Interviewer: What is the target?

Designer: A nuclear transport factor 2 family protein from Actinomycetota, possibly just one domain of it. The binder is a helical miniprotein of 66 residues.

Interviewer: Here is the target sequence: MGPIASERDPRITVDAMLQAVNEHQLEKLAASFDADYVNETPSHPERSFRGNAQVKKNWAQIFASIPDVTARVVSSVVDGERAWVELEMSGSKIDGASFLMRGVVIFAVGEDVIRSARFYLEPVEETSGDVDAAVNRVIRSSDRDT

And the starting binder: MPVVDELRELAELADDPRLKRYGMNAVKIARELYDSGDEDFEDFATEALTDFIELYERLVKKDRAQ

Co-folded model of the target and the binder:
């Protein structure tokens, strides 16, 4: 094997951040993100935000409300400085209801911090209907006129 | 830390164990923010107190409906 190991696997940084999530360590979690971090939620663009201060605020609320929350990597792929990570986040809400989210997050890592991410993470819904119902909702949602 | 103390007192007096758990979780987080020097601890605690009251109303109404 050649002696050159020149690029850091971005999953190292992402895995350290997810460990901080699973240990519920707010300071370590926030510090995993750049001070000028860019968070995008392309399916809900109004939820986009900047900065690791907001990351910390968001997760303080999550840890208070879902004290058993954990995140699990289902699979991941590296593309340069980006990690495409399939995640499952789970726990129990205070009223006993399940908290369960699944999807993909694309993290961009630089200088051992997360600089930006695109979140395609959604709640899992028990009563969303079957695939035929889902297709019908997509193709008919904008054509109802009276 | 007056807002955090108020939340703790309400949580200690709560009869519903779910409400008590939420209140105690929120106090723990607020103390961690305060200990780390995070200036947002009071805003967090104020929001948590509001949420605590809202949760109380929801759980109390559910108990009385039974």
């Amino acid at each position: 094997m050649g002696p050159i190991a020149s690029e850091r696997d971005p999953r190292i940084t992402v895995d350290a951040m997810l460990q901080a999530v699973n240990e519920h360590q707010l300071e370590k979690l926030a510090a995993s993100f750049d001070a000028d971090y860019v968070n995008e939620t392309p399916s809900h663009p109004e939820r986009s935000f900047r900065g690791n201060a907001q990351v910390k605020k968001n997760w303080a609320q999550i840890f208070a409300s879902i004290p058993d929350v954990t995140a699990r990597v289902v699979s991941s792929v590296v593309d340069g400085e980006r990690a495409w990570v399939e995640l499952e986040m789970s726990g129990s809400k205070i009223d006993g209801a399940s908290f369960l989210m699944r999807g993909v997050v694309i993290f961009a890592v630089g200088e051992d911090v997360i600089r930006s991410a695109r979140f395609y993470l959604e709640p899992v819904e028990e009563t969303s209907g079957d695939v035929d119902a889902a297709v019908n909702r997509v193709i008919r949602s904008s054509d109802r006129d009276t | 830390m007056p807002v955090v103390d108020e939340l703790r007192e309400l949580a200690e007096l709560a009869d519903d164990p779910r409400l008590k758990r939420y209140g105690m979780n929120a106090v723990k987080i607020a103390r961690e923010l305060y200990d780390s020097g995070d200036e947002d601890f009071e805003d967090f605690a104020t929001e948590a107190l509001t949420d605590f009251i809202e949760l109380y109303e929801r759980l109390v109404k559910k108990d009385r409906a039974q």

Where is the site?

Designer: It spans the target's helical residues Leu26, Glu27, Ala53, Lys56, Lys57, Ala60, Gln61, Phe63 and Ala64, with Lys93 on a strand and His24, Pro67, Ile94 and Asp95 in loops. The starting binder meets it mainly through helices 2 and 3. All structures here are predicted, and every effect comes from comparing computed interfaces, with nothing measured.

Interviewer: What does Tyr22→Asp do in the binder's helix 2?

Designer: The modelled interface improves greatly, making this variant the current lead. Tyr22 lay against the target's Ala64, Ser65 and Ile94, whereas the short, charged Asp22 has no consistent partner, and the binder sits differently. Perhaps the bulky ring favored a poorer arrangement.

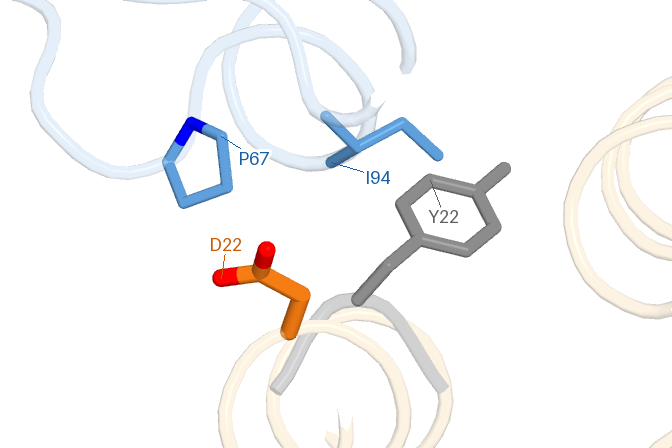
Tyr22→Asp near the target's Pro67 and Ile94, with the old binder overlaid on the new pose, the old side chain gray, the new one orange and target residues blue. These views use one predicted model apiece and draw its polar contacts as dashes; the text follows the consensus of the predictions, so the two can differ.

Interviewer: And Leu55→Glu, in helix 3?

Designer: That ranks far worse. Leu55 has no regular contact with the target, yet with glutamate the binder cannot be placed reliably. Trading a hydrophobic side chain for a charge seems costly in this background, though the contacts don't show why.

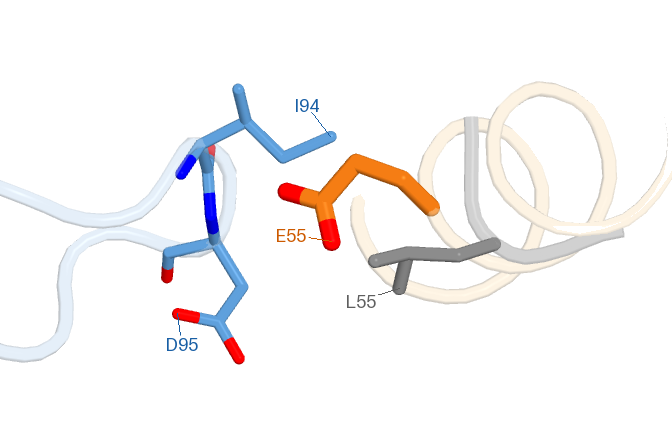
Leu55→Glu overlaid on the earlier pose, with the target's Ile94 and Asp95.

Interviewer: How does Ala26→Phe fare in helix 2?

Designer: It is predicted to bind much worse. The binder's Ala26 makes no lasting contact, and the variant has no dependable docking position. There may be too little room for an aromatic ring.

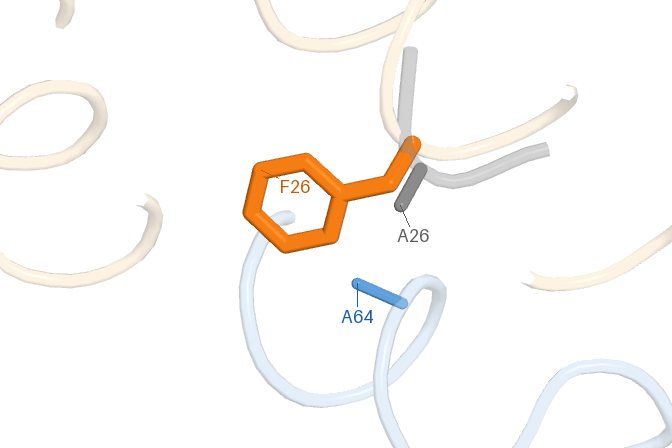
Ala26→Phe overlaid on the earlier pose, with the target's Ala64.

Interviewer: What about Phe41→Tyr with Leu55→Ile?

Designer: The modelled interface deteriorates sharply. Neither helix 3 residue holds a steady contact in the current lead, and the variant's placement is uncertain. One substitution adds a hydroxyl and the other branches the side chain near the backbone, but their effects can't be separated.

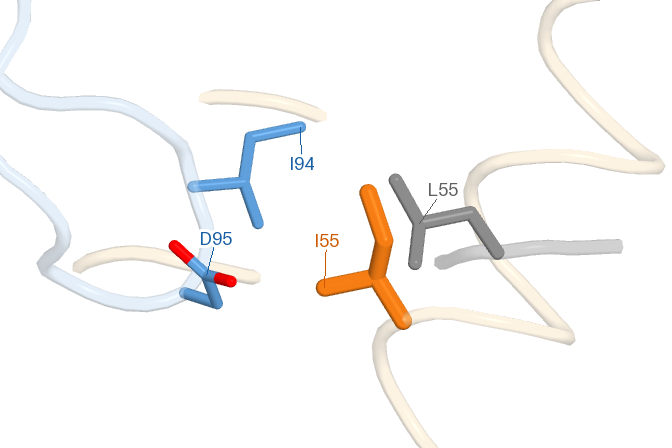
Leu55→Ile, with the target's Ile94 and Asp95.

Interviewer: And Ile29→Val together with Phe44→Pro?

Designer: Predicted binding is far worse. Neither original residue touches the target consistently in this lead, and no trustworthy pose emerges afterward. Proline lacks the backbone NH that a helix needs, so it could disrupt helix 3, though the smaller valine in helix 2 may contribute.

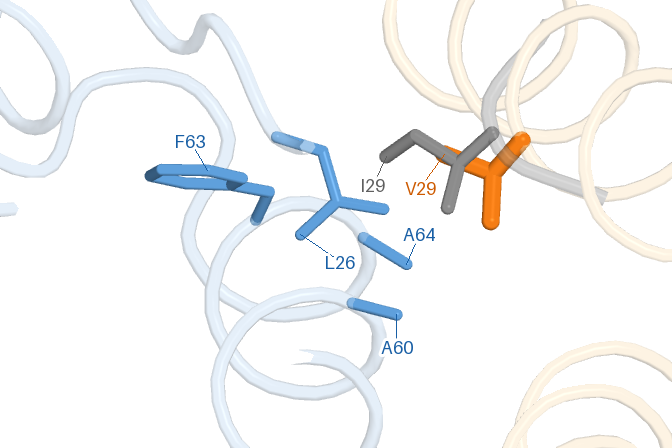
Ile29→Val overlaid on the earlier pose, with the target's Leu26, Ala60, Phe63 and Ala64.

Interviewer: What happens with Asp22→Tyr and Phe52→Tyr?

Designer: The pair ranks much worse. The pose shifts, and Tyr22 again rests on the target's Ala64, Ser65 and Ile94. Other starting contacts return: the binder's Ser36 hydrogen-bonds to the target's Glu27, its Asp38 forms a salt bridge with Lys56, and its Phe44 meets Ala60. Position 52 stays out of regular contact. This suggests a return to the poorer starting arrangement, so added contacts need not mean a better design.

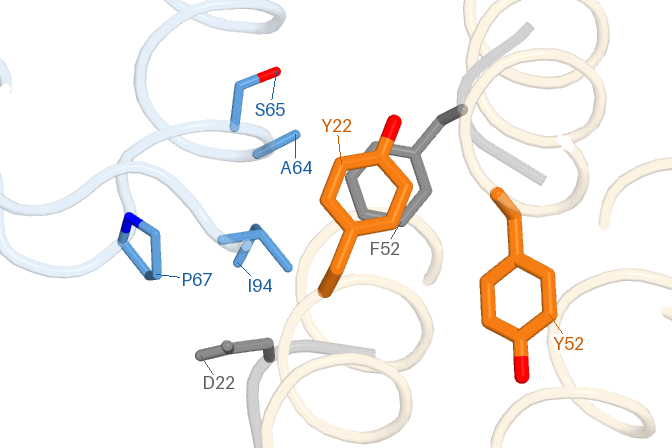
Asp22→Tyr and Phe52→Tyr, with the target's Ala64, Ser65, Pro67 and Ile94.

Interviewer: What does Phe52→Leu do by itself?

Designer: The modelled interface deteriorates badly. Phe52, in helix 3, has no stable target contact here, but with leucine the binder's position becomes unclear. The ring might support the binder's own packing; the contacts offer no explanation.

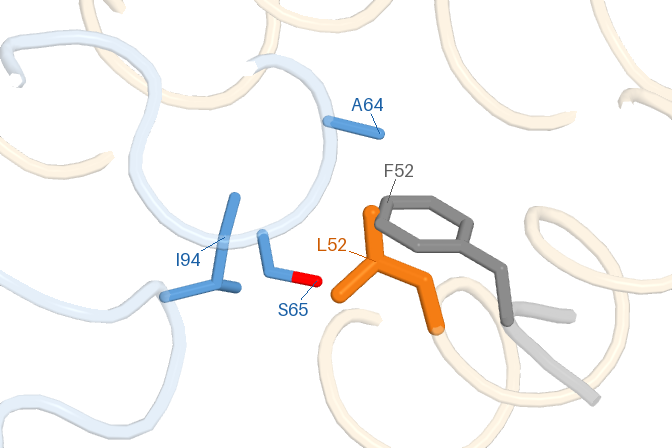
Phe52→Leu, with the target's Ala64, Ser65 and Ile94.

Interviewer: And Phe41→Asn?

Designer: It ranks about the same, and the current lead keeps phenylalanine. Neither the ring nor the small polar amide engages the target steadily, which may be why the exchange matters little in this pose.

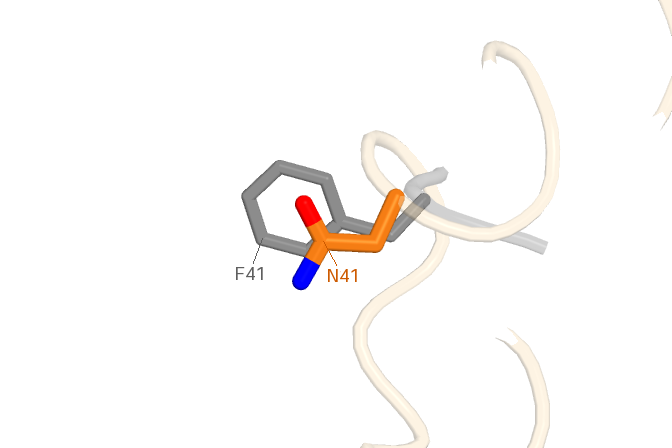
Phe41→Asn, with the old binder overlaid on the new pose and no target residue close enough to draw.

Interviewer: What comes of combining Arg8→Lys, Arg18→Lys, Gly23→Ala and Ala48→Leu?

Designer: This variant is predicted to bind better, and all four substitutions pass into the current lead. None of the old residues had a regular target contact. Now the pose shifts, Lys18 in helix 2 hydrogen-bonds to the backbone of the target's Ile94, and Leu48 in helix 3 covers the target's Ala60, Gln61 and Ala64. Leucine's reach plausibly suits a surface of small alanines. Lys8 in helix 1 and Ala23 in helix 2 form no lasting contacts, although alanine may steady its helix. No single substitution can take the credit.

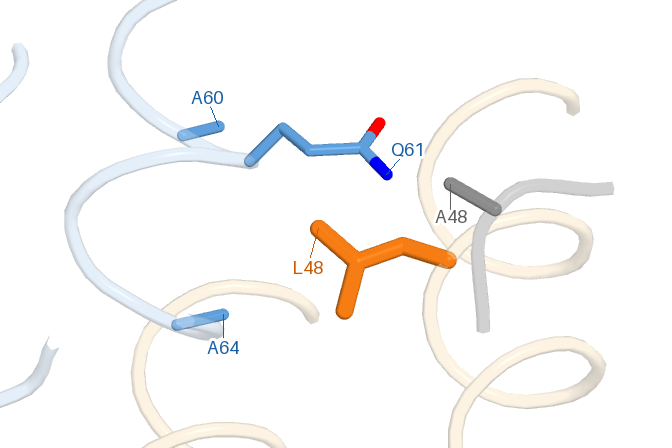
Ala48→Leu, with the target's Ala60, Gln61 and Ala64.

Interviewer: How about Leu33→Gln with Tyr56→Val?

Designer: It ranks far worse. The binder's Leu33, in helix 2, nestles against the target's Leu26, Lys56 and Ala60, while glutamine only grazes the first two. Binder position 56 brushes the target's Ile94 either way. The binder's Phe44 gains contact with Ala60 and its Leu59 with Ile94, but Lys18 loses its hydrogen bond and Leu48 leaves Ala60. A polar amide probably suits Leu33's hydrophobic patch poorly, though valine may share the blame.

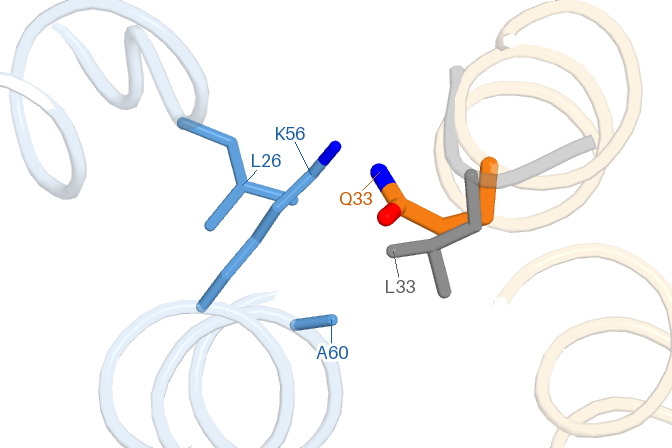
Leu33→Gln, with the target's Leu26, Lys56 and Ala60.

Interviewer: Take Ile29→Leu, Leu33→Asp, Leu55→Glu and Tyr56→Val together.

Designer: Predicted binding is much worse, and the binder finds no reliable placement. In the current lead, Ile29 sits on the target's Ala60, Phe63 and Ala64, Leu33 on its own hydrophobic patch, and Leu55 on the target's Ile94, which Tyr56 just reaches. Putting two charges into nonpolar contacts could be costly, but the four effects are entangled.

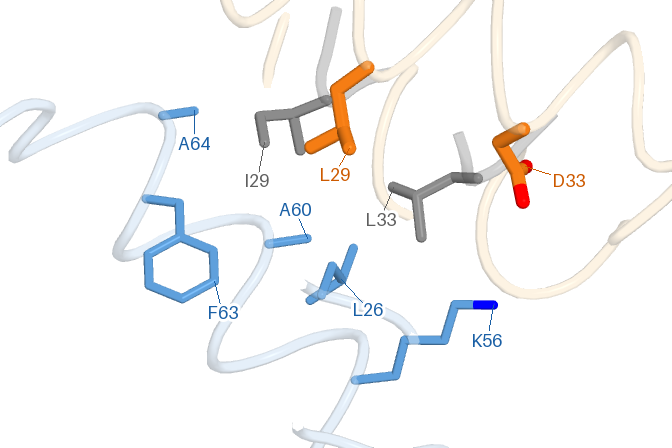
Ile29→Leu and Leu33→Asp overlaid on the earlier pose, with the target's Leu26, Lys56, Ala60, Phe63 and Ala64.

Interviewer: What about Asp22→Leu and Leu48→Val?

Designer: The modelled interface deteriorates markedly. Asp22 by now lies against the target's Pro67 and Ile94, and leucine does the same. Val48, however, only skims the target's Ala64, giving up Leu48's hold on Ala60 and Gln61, and the binder's Lys18 loses its hydrogen bond. Valine looks too short, though Leu22 may also matter.

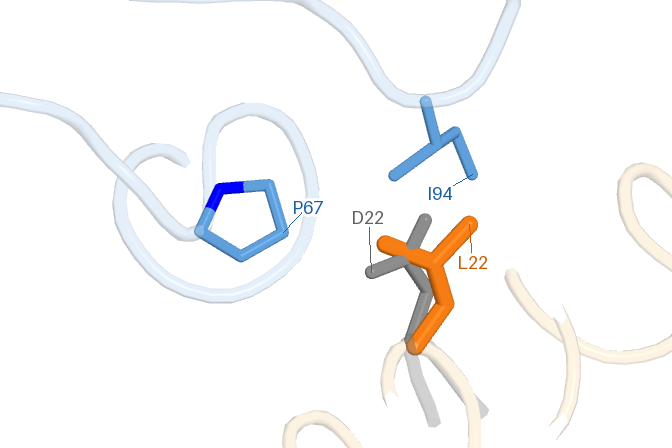
Asp22→Leu, with the target's Pro67 and Ile94.

Interviewer: And Ala26→Arg in the binder?

Designer: It is predicted to bind far worse. Alanine lightly touches the target's Ala64, while arginine presses against it and hydrogen-bonds to its backbone. The binder's Lys28 also gains a bond to the backbone of the target's His24. But three binder-to-target contacts disappear: Lys18 to Ile94, Asp22 to Pro67 and Leu33 to Ala60. As with phenylalanine here, I suspect a large side chain crowds the interface.

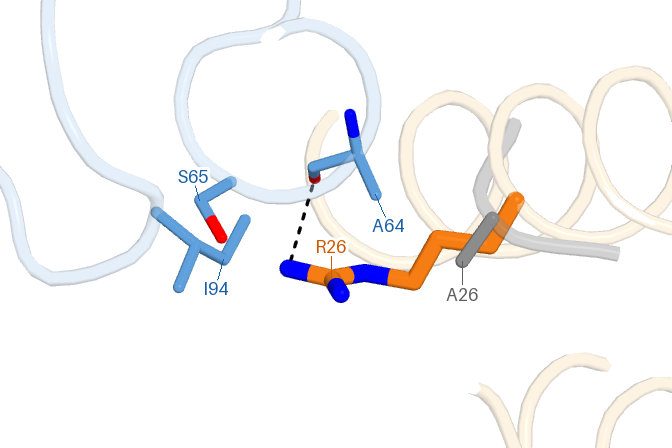
Ala26→Arg, with the target's Ala64, Ser65 and Ile94.

Interviewer: How do Leu19→Asn and Phe44→Trp fare?

Designer: Together they rank much worse. The binder's Leu19, in helix 2, has a glancing contact with the target's Ile94, and Phe44 leans on the target's Lys57. The variant's pose is too uncertain to read. Asparagine might weaken helix 2, or tryptophan might be too bulky.

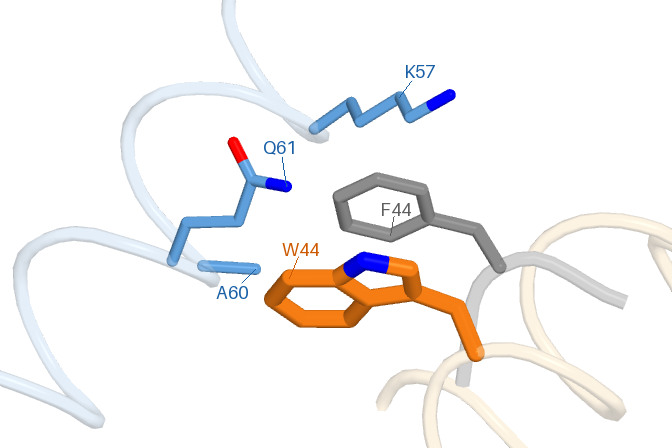
Phe44→Trp, with the target's Lys57, Ala60 and Gln61.

Interviewer: What happens when Ala45→Gly accompanies Leu55→Glu?

Designer: The modelled interface improves, and both join the current lead. Position 45, in helix 3, has no regular target contact before or after. Glu55 keeps leucine's contact with the target's Ile94, presumably through its carbon chain, despite lying near the similarly charged Asp95. The binder's Leu59 gains contact with Ile94, while its Leu48 loses Ala64. Glu55 was in two much poorer variants, so its effect seems to depend on its surroundings. Gly45 may let the helix adjust, but the contacts don't settle it.

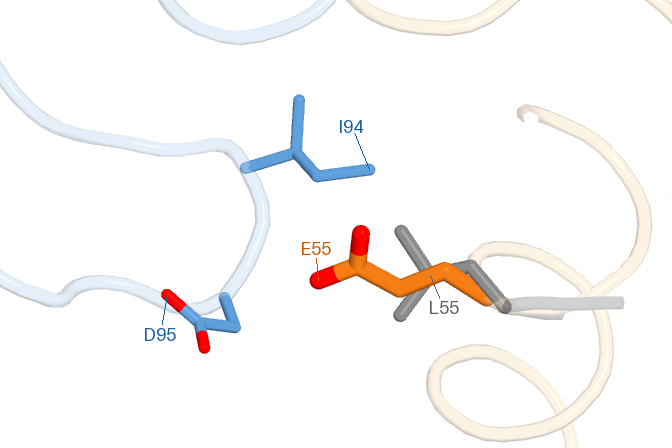
Leu55→Glu, with the target's Ile94 and Asp95.

Interviewer: And Asp22→Asn with Phe41→Asn?

Designer: That ranks far worse. Binder residue 22 stays against the target's Ile94 either way. Phe41 now spreads across the target's Ala53, Lys56 and Lys57, whereas asparagine only brushes the lysines. Asn41 made little difference when this position lacked contacts, so the ring may matter once it is engaged. Losing Asp22's charge could also contribute.

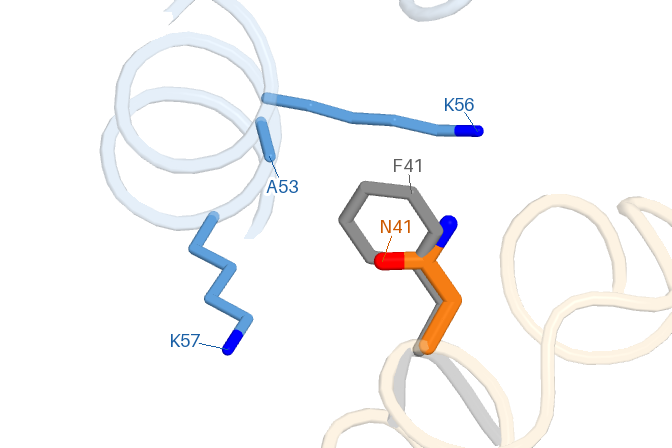
Phe41→Asn, with the target's Ala53, Lys56 and Lys57.

Interviewer: What does Asp40→Glu do in helix 3?

Designer: Predicted binding is essentially unchanged, so Asp40 stays. Both acids form a salt bridge with the target's Lys57, and the longer glutamate also lies along it. The charge pairing appears to tolerate either length.

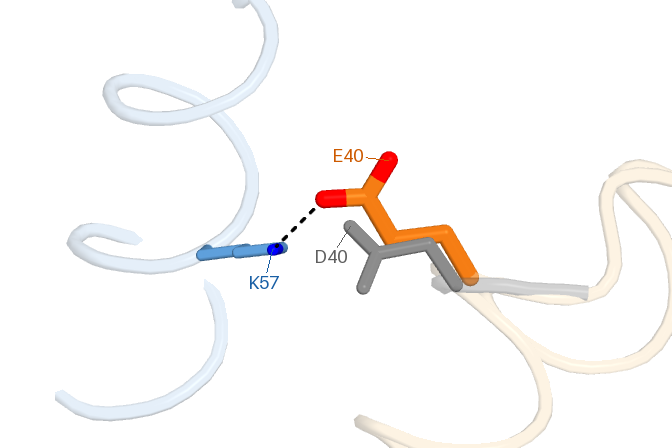
Asp40→Glu, with the target's Lys57.

Interviewer: What about Leu33→Gln, Phe41→Tyr, Phe44→Ile and Leu48→Phe?

Designer: The modelled interface deteriorates severely, leaving no credible pose. In the current lead, these residues cover a continuous stretch of target helix: Leu33 meets Lys56 and Ala60; Phe41 meets Ala53, Lys56 and Lys57; Phe44 meets Lys57 and Gln61; and Leu48 meets Ala60 and Gln61. Changing polarity and shape across them probably spoils the fit, with no one culprit identifiable.

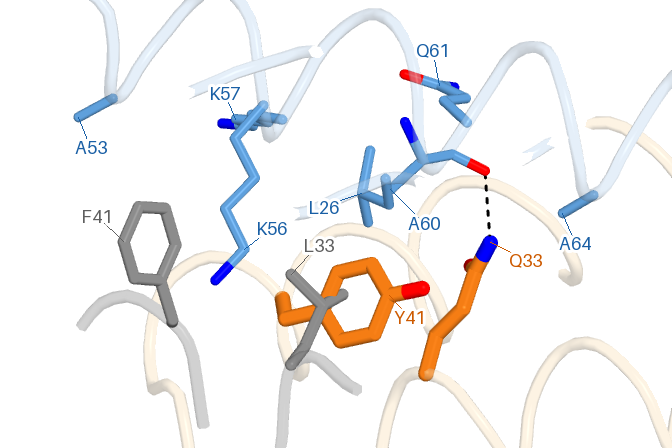
Phe41→Tyr and Leu33→Gln, with the target's Leu26, Ala53, Lys56, Lys57, Ala60, Gln61 and Ala64.

Interviewer: Which design is best overall?

Designer: The one carrying Arg8→Lys, Arg18→Lys, Tyr22→Asp, Gly23→Ala, Ala45→Gly, Ala48→Leu and Leu55→Glu. It ranks far better than the start, and its interface is confidently predicted.

Its sequence is: MPVVDELKELAELADDPKLKRDAMNAVKIARELYDSGDEDFEDFGTELLTDFIEEYERLVKKDRAQ

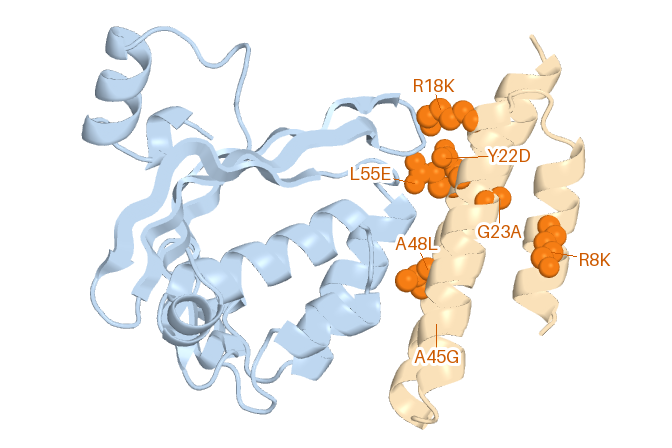
The whole final complex, with the target pale blue, the binder pale orange and side chains that differ from the start as orange spheres.

Interviewer: So what does this target want from a binder?

Designer: The predictions favor hydrophobic coverage of the target helix from Ala53 to Ala64, supplied by the binder's aliphatic Ile29, Leu33 and Leu48 and aromatic Phe41 and Phe44. The binder's Phe52 spans the target's Ala64 and Ile94, and its Asp22, Glu55 and Leu59 also gather around Ile94. Polar contacts complete the interface: the binder's Lys18 and Asn25 hydrogen-bond to the backbones of the target's Ile94 and Phe63 respectively, and an acid at binder position 40 pairs with the target's Lys57.

The clearest computed preferences in the binder, from single substitutions, are aspartate over tyrosine at 22, a small residue at 26 and phenylalanine over leucine at 52. More tentatively, since they came in combinations, the predictions disfavor polar residues at 33, valine at 48, proline at 44 and loss of the ring at 41 once it meets the target. Glutamate at 55 is favored only in the later design, alongside Gly45, so each substitution needs judging in its own background.